The target is a rhodanese domain protein: MHRRQMLGLMALAGLAVATPAAWVGATPANLTQESPSGATLAADKATLLVDIRSPEEWQETGVVEGALLVTYTDADSFLQAVRPHLAPGQKLALICRSGRRSGIASSEVAPLVDMQVVDVAGGMQRLLAEGYAPVAPTAAQGCPSC

The starting design is a 74-residue minibinder: QLSREEQERRFRRYRRAFLRAERNPERFRRVFRRFRRFLLEHDDPLDPEYQRLLMELFFAAFARYLRLRRRARQ

This is the structural model for those sequences.
């Protein structure tokens, strides 16, 4: 093994030791992280996609076609806004700019619901880099200033 | 906007704050709320390595935060 590969493996082992084992809890069984394409997200009627970014961000990049637009601040207010839009049997997918906010939001939301919750990895940045062409946000989706 | 070095410094500082607060549920919860606010308020992108480290710290701290709340109710 080259020295760089050994250093990389040691860094990963250091990562495993970075947090106390006593803190580790189980990931909610209903939470997954996935990397679907923008086209898949737009076409998937079994999934309610929620774009949790700010209105400025929605206007700047556009949004995935058919997404519900709800800025995330906390799980309770978020679910109050989202529950009326959920159909029986749907999954709930959260997308943000890069995946950081949706990682937090999905982990806080998943314990509070019975449906599958999906954290969209890489956010809108990944979808744009993959060539997805977003649509303009609308007031009907949840952007009143759009 | 955060440099890679500043991201490392932020990670180490929050990890240390959690470790110092480990045996004090109220202090642990305050550190958790500050860390959560930092993660939600700062713009992307972050260096992928440090985003992974920060998110792993969040998940671990959140799991413990929830367990500490359950025990306090008893």
């Amino acid at each position: 093994m080259h020295r760089r590969q050994m250093l990389g493996l040691m860094a990963l082992a250091g990562l495993a030791v970075a947090t106390p084992a006593a803190w580790v809890g189980a990931t909610p069984a209903n939470l997954t992280q996935e990397s679907p394409s923008g086209a898949t997200l737009a076409a998937d009627k079994a999934t309610l996609l929620v774009d949790i970014r700010s209105p400025e961000e929605w206007q700047e990049t556009g949004v995935v076609e058919g997404a519900l637009l709800v800025t995330y601040t906390d799980a309770d207010s978020f679910l109050q806004a989202v529950r009326p839009h959920l159909a029986p049997g749907q999954k709930l997918a959260l997308i943000c700019r890069s995946g950081r906010r949706s990682g937090i939001a999905s982990s806080e939301v998943a314990p509070l619901v019975d449906m599958q919750v999906v954290d969209v990895a890489g956010g809108m940045q990944r979808l744009l880099a993959e060539g997805y062409a977003p649509v303009a946000p609308t007031a009907a989706q949840g952007c009143p200033s759009c | 906007q955060l440099s890679r070095e500043e991201q490392e410094r932020r990670f180490r500082r929050y990890r240390r704050a959690f470790l110092r607060a480990e045996r004090n549920p109220e202090r642990f919860r305050r550190v958790f709320r500050r860390f959560r606010r930092f993660l939600l308020e700062h713009d992307d992108p972050l260096d992928p390595e440090y985003q992974r480290l920060l998110m792993e710290l969040f998940f671990a701290a959140f799991a413990r935060y929830l367990r500490l709340r359950r025990r306090a109710r008893q």

The site centers on the target helix bearing R100, R101, G103, I104, S107 and E108, which meets binder helices 2 and 3 and the loop between them. Binder R36 also reaches the backbone of target T73, while binder F18, F28, A60 and R64 gather around target W23.

All structures and binding effects here are computed, and however reasonable they look, none is measured. Each mutant is made from the parent, the best design so far, and its replacements are kept only if it ranks better.

## Mutant 1: E56M, F58L

In helix 3, E56 has no stable partner and F58 rests on target I104. The pair is predicted to be severely damaging. No reliable binding pose emerges, so new contacts cannot be read. The aromatic ring at 58 may matter, though neither replacement is tested alone.

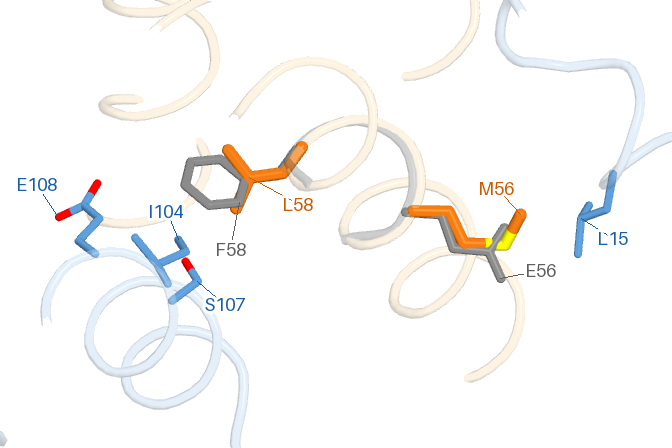
F58L and E56M overlaid on the parent's pose near target L15, I104 and E108, with old side chains gray, new ones orange and target residues blue. Throughout, dashed lines are the polar contacts of just the one model drawn; a bond that most other predictions lack is treated as absent in the text.

## Mutant 2: D43N, F62W

Loop residue D43 grazes target R97 and R100, and F62 in helix 3 lies against target S107 and E108. The mutant ranks worse. N43 meets target R101, and W62 keeps the same partners. Removing a negative charge beside several arginines is a plausible cost.

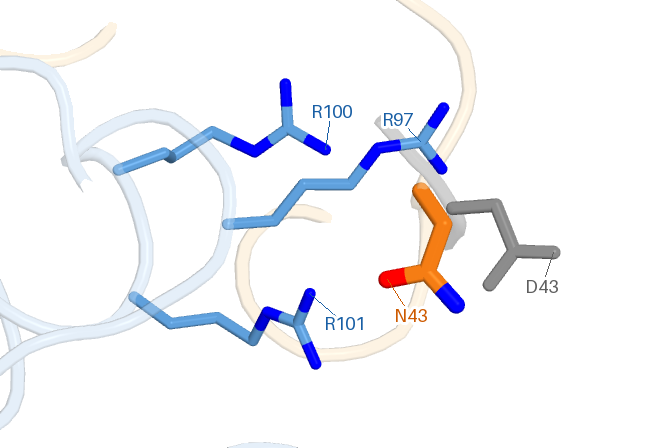
D43N beside target R97, R100 and R101.

## Mutant 3: P45I, R64E

P45 in the loop skims target R97 and Q125, while R64 in helix 3 leans on target W23. These replacements are predicted to be damaging. The binder shifts, I45 and E64 only brush target R100 and M6 respectively, and L46 leaves target R100. Lost packing against the tryptophan may contribute.

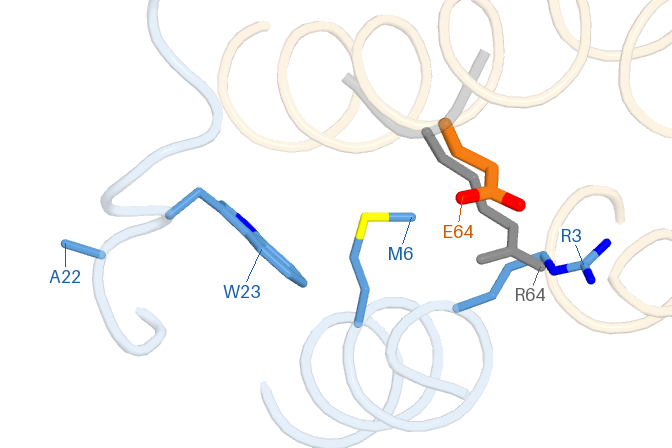
R64E with target M6, A22 and W23.

## Mutant 4: L40S, Q51N

L40 in helix 2 sits against target R101 and I104, and Q51 in helix 3 lightly touches target S98 to R100. This mutant ranks far worse. In a shifted pose, N51 hydrogen-bonds to target R100, but S40 hardly reaches leucine's partners. A small polar group probably covers this nonpolar patch poorly.

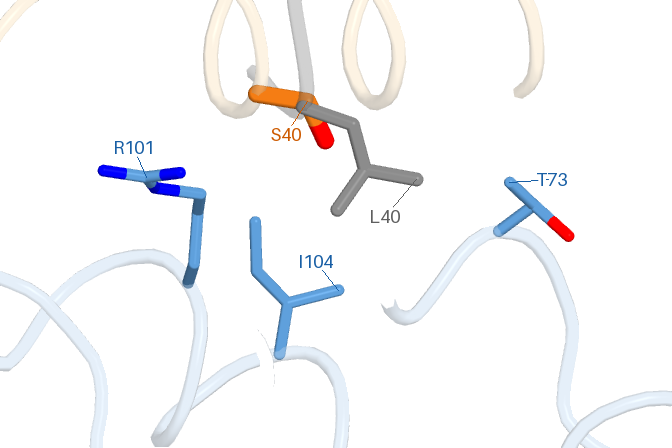
L40S near target T73, R101 and I104.

## Mutant 5: F28N, L40G

Both positions are in helix 2, F28 against target W23 and L40 against target R101 and I104. The predicted damage is large. N28 loses contact and G40 scarcely meets target I104. The binder moves, and R36 loses its bond to target T73. Stripping hydrophobic surface from both patches likely hurts, and glycine may also loosen the helix.

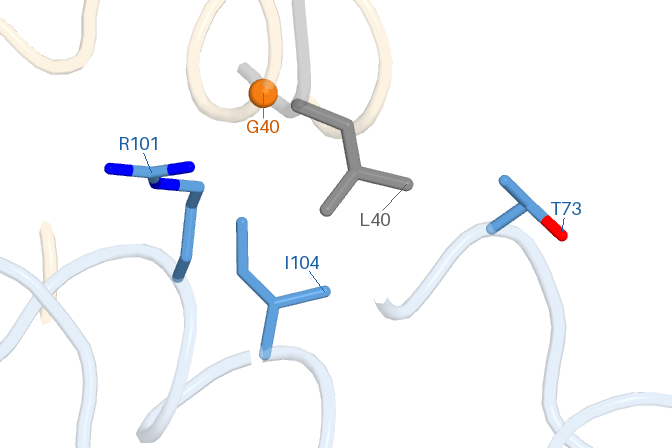
L40G near target T73, R101 and I104.

## Mutant 6: L40F, A60L

L40 contacts target R101 and I104, and A60 in helix 3 contacts target W23. The combination ranks worse. Both new residues keep those partners and F40 adds target Y72, but the pose shifts and R64 comes off target W23. The added bulk may disturb the surrounding fit.

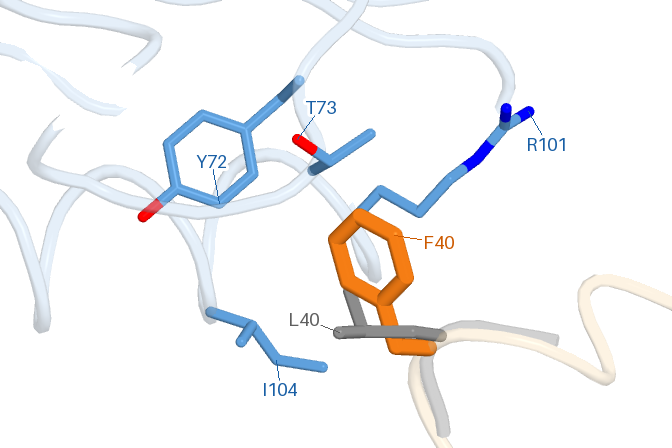
L40F among target Y72, R101 and I104.

## Mutant 7: L40M, F59R

L40 lies on target R101 and I104, and F59 in helix 3 covers target G103 and S107. The pair is predicted to be advantageous and becomes the parent. M40 keeps leucine's partners, while R59 just reaches target T27 and S107. As the pose adjusts, D43 gains a salt bridge to target R97 and L39 loses its backbone bond to target R100. Flexible, nonpolar methionine may permit this adjustment, but either replacement could be responsible.

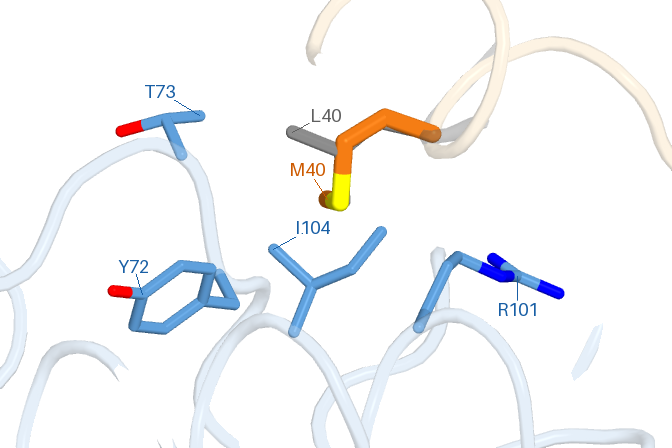
L40M among target Y72, R101 and I104.

## Mutant 8: R15Y, D43Y

R15 in helix 1 touches target A18, and D43 holds target R97 through a salt bridge and a backbone hydrogen bond. The mutant ranks far worse, with no dependable pose. Tyrosine cannot supply aspartate's charge, a likely cost, although R15Y may contribute.

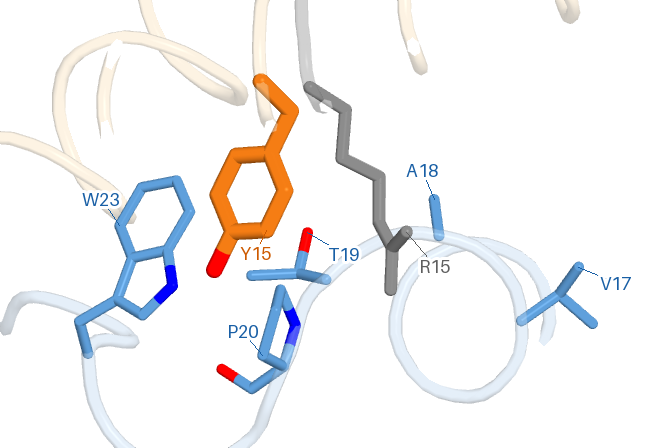
R15Y overlaid on the parent's pose near target A18, P20 and W23.

## Mutant 9: E22W, R36Y

E22 in helix 1 grazes target W23. R36 in helix 2 bonds to the target T73 backbone and forms a salt bridge with target E108. Replacing both is predicted to be strongly damaging. In the altered pose W22 has no lasting partner, while Y36 meets target I104 and hydrogen-bonds to target E108. That neutral bond seems a poor substitute for arginine's two interactions.

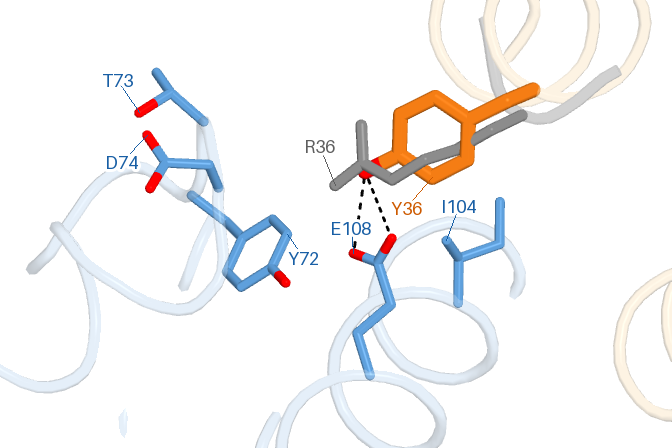
R36Y with target T73, I104 and E108.

## Mutant 10: L53I, F58M

In helix 3, L53 has no consistent contact and F58 lies across target I104 and E108. The result ranks far worse. I53 picks up target A13, and M58 retains only target I104. A flat ring may cover this helix face better than a slender chain.

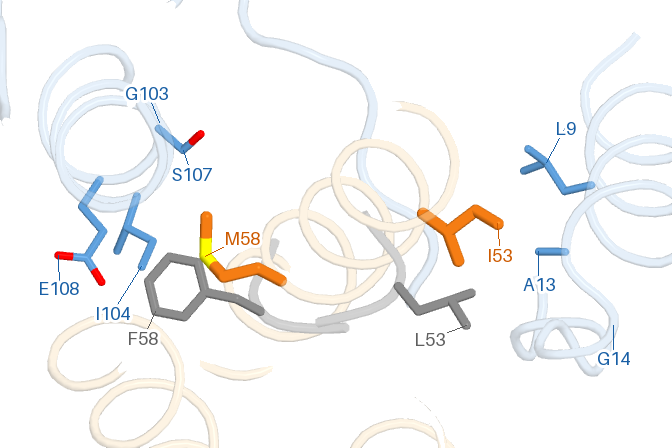
F58M and L53I with target A13, I104 and E108.

## Mutant 11: L46F, E56P

Loop residue L46 rests on target R100, and E56 brushes target L15. The pair is predicted to be damaging. F46 and P56 only skim target S98 and G25 respectively, though R59 gains a hydrogen bond to target S107. Proline may distort helix 3.

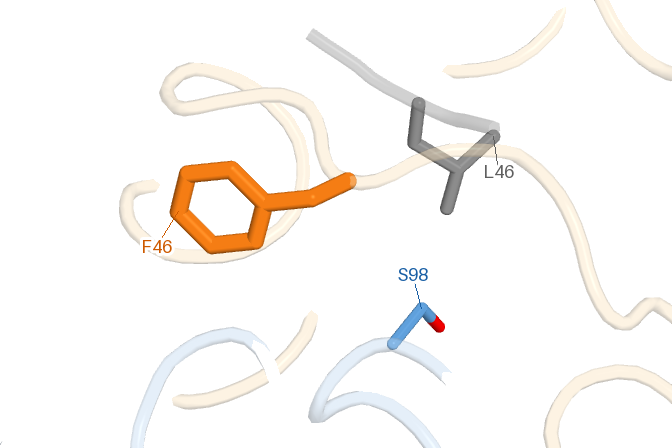
L46F near target S98, with the parent overlaid on the new pose.

## Mutant 12: L46Q, L53V

L46 contacts target R100, while L53 lacks a regular partner. The ranking is essentially unchanged, so the parent stays. The pose moves, Q46 disengages, V53 meets target L9 and P45 settles on target S98. The leucine contact appears dispensable, or offset by these gains.

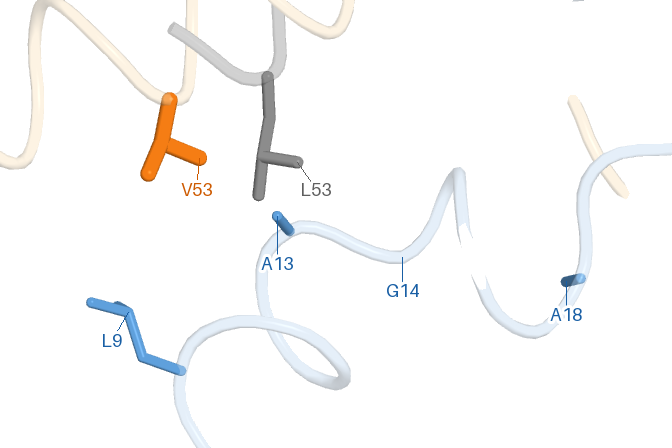
L53V near target L9, A13 and G14.

## Mutant 13: E56F, A60L

E56 lightly touches target L15, and A60 sits against target W23. Together the replacements are predicted to be tolerated, without gain. F56 finds no stable partner and L60 stays on the tryptophan, so the extra hydrophobic surface apparently adds little.

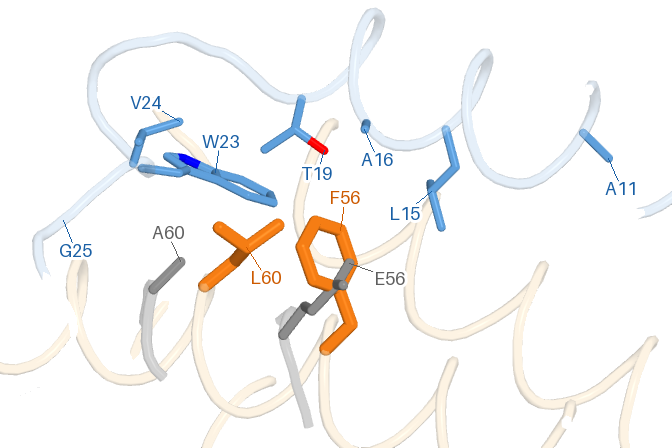
A60L and E56F with target L15, W23 and V24.

## Mutant 14: L19Y, R52M

L19 in helix 1 lies against target P20 and W23, and R52 in helix 3 has no persistent contact. The mutant ranks level with the parent. The binder shifts and neither new residue engages the target, suggesting that these leucine contacts are not essential.

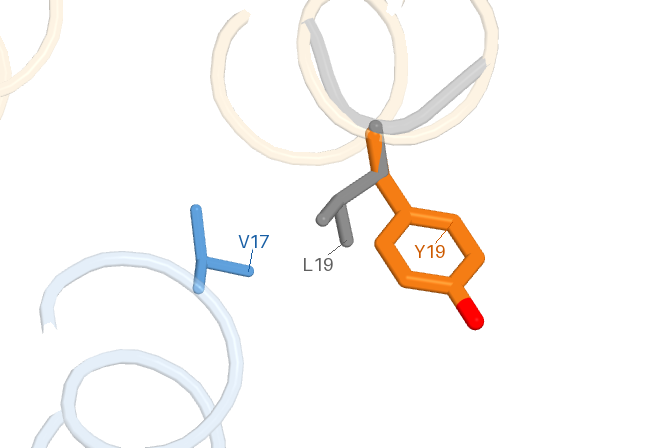
L19Y near target V17, with the parent overlaid on the new pose.

## Mutant 15: E22K, M40R

E22 skims target W23, and M40 covers target R101 and I104. This combination ranks worse. K22 makes no lasting contact, and R40 trades methionine's packing for a hydrogen bond to the target Y72 backbone. A positive charge probably suits a spot between arginine and isoleucine poorly.

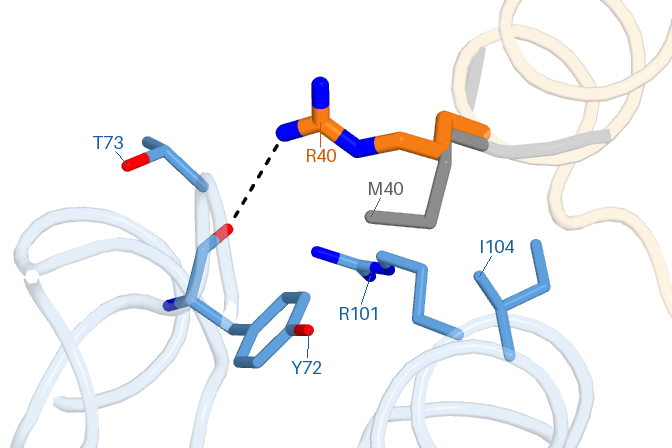
M40R among target Y72, R101 and I104.

## Mutant 16: L39I, F58Y

L39 in helix 2 touches target I104, and F58 touches target I104 and E108. The replacements are predicted to be damaging. Both positions still meet target I104, with I39 adding target R100 and Y58 hydrogen-bonding to target E108. The contacts do not explain the decline, though burying a hydroxyl or placing a β-branched residue in a helix could.

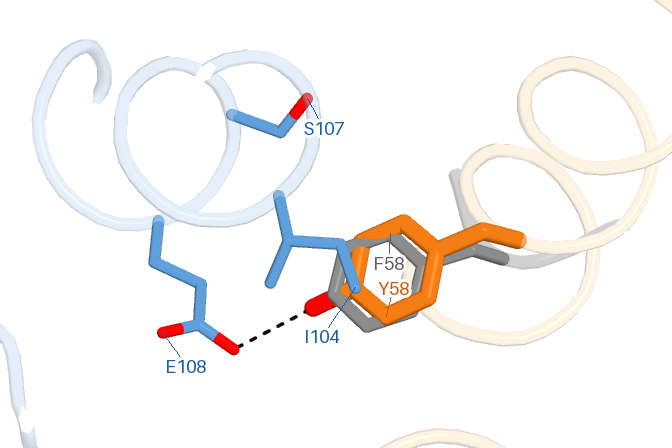
F58Y with target I104, S107 and E108.

## Mutant 17: R36L, A60V

R36 links target T73 and E108, and A60 rests on target W23. The mutant ranks far worse. In a shifted pose, V60 contacts target L15 and W23 and R67 joins it on the tryptophan, but L36 only grazes target I104 and E108. As with R36Y, losing the salt bridge and backbone bond is the likely cause.

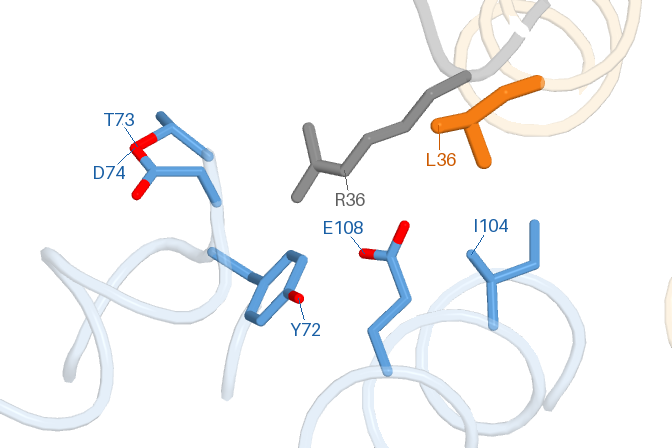
R36L with target T73, I104 and E108.

## Mutant 18: F11L, R67I

F11 in helix 1 has no settled contact, and R67 in helix 3 brushes target W23. The pair is predicted to be tolerated, and the parent stays. R59 gains a hydrogen bond to target S107, but neither new residue holds the target, which may explain the unchanged ranking.

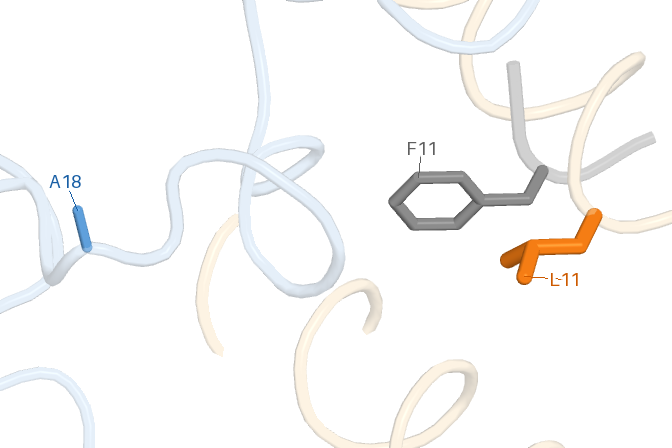
F11L near target A18.

## Mutant 19: F11L, L57F

F11 lacks a stable partner, and L57 in helix 3 just reaches target W23. This mutant ranks better, and both replacements are kept. F57 lies against target L15 and W23, while L11 grazes target L15. The pose shifts, Q7 hydrogen-bonds to target R100, and D43 adds contact with that arginine and a backbone bond to target S98. Since F11L changes little alongside R67I, the new ring is the likelier source of the gain, though it is not tested alone.

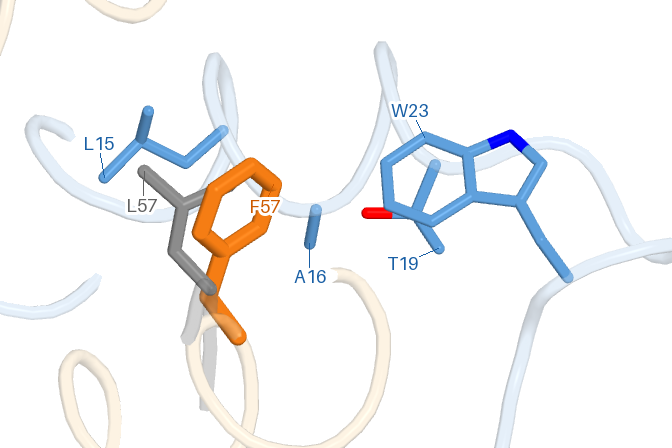
L57F with target L15 and W23, with the parent overlaid on the new pose.

## The final design

The best design carries F11L, L40M, L57F and F59R, and ranks far better than the start: QLSREEQERRLRRYRRAFLRAERNPERFRRVFRRFRRFLMEHDDPLDPEYQRLLMEFFRAAFARYLRLRRRARQ

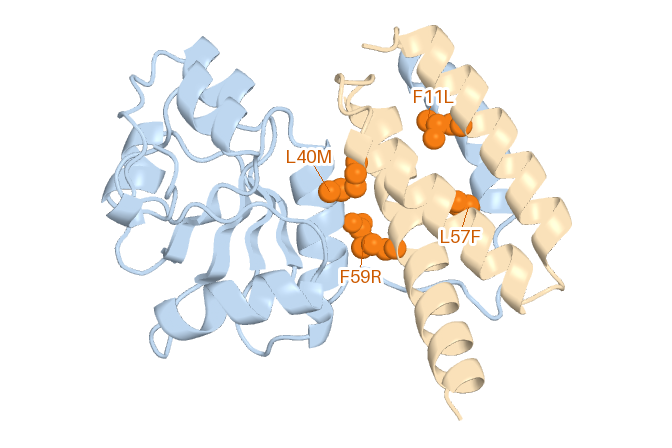
The final complex, with the target pale blue, the binder pale orange and side chains that differ from the start as orange spheres.

## What this target wants

Replacements come in pairs, so preferences at single positions are inferences. Around target I104, the predictions favor a hydrophobic cluster of binder L39, M40, M55 and F58, with a medium-sized nonpolar chain at 40 and phenylalanine at 58. They favor complementary charges at its edges: binder R36 for target E108 and the T73 backbone, and an acidic loop, D43 and D44, facing target R97, R100 and R101.

At the second patch, the favored design surrounds target W23 with binder F28, F57, A60 and R64, and the ring at 57 also reaches target L15. Enlarging binder A60 brings no evident benefit, while positions 19, 46, 52 and 67 appear more forgiving.

The predictions disfavor mutants that remove the charge at binder 36 or 43, reverse it at 64, replace F58, put proline in helix 3, or make position 40 tiny, aromatic or charged. A new hydrogen bond does not rescue the mutants that give up the central packing or salt bridges.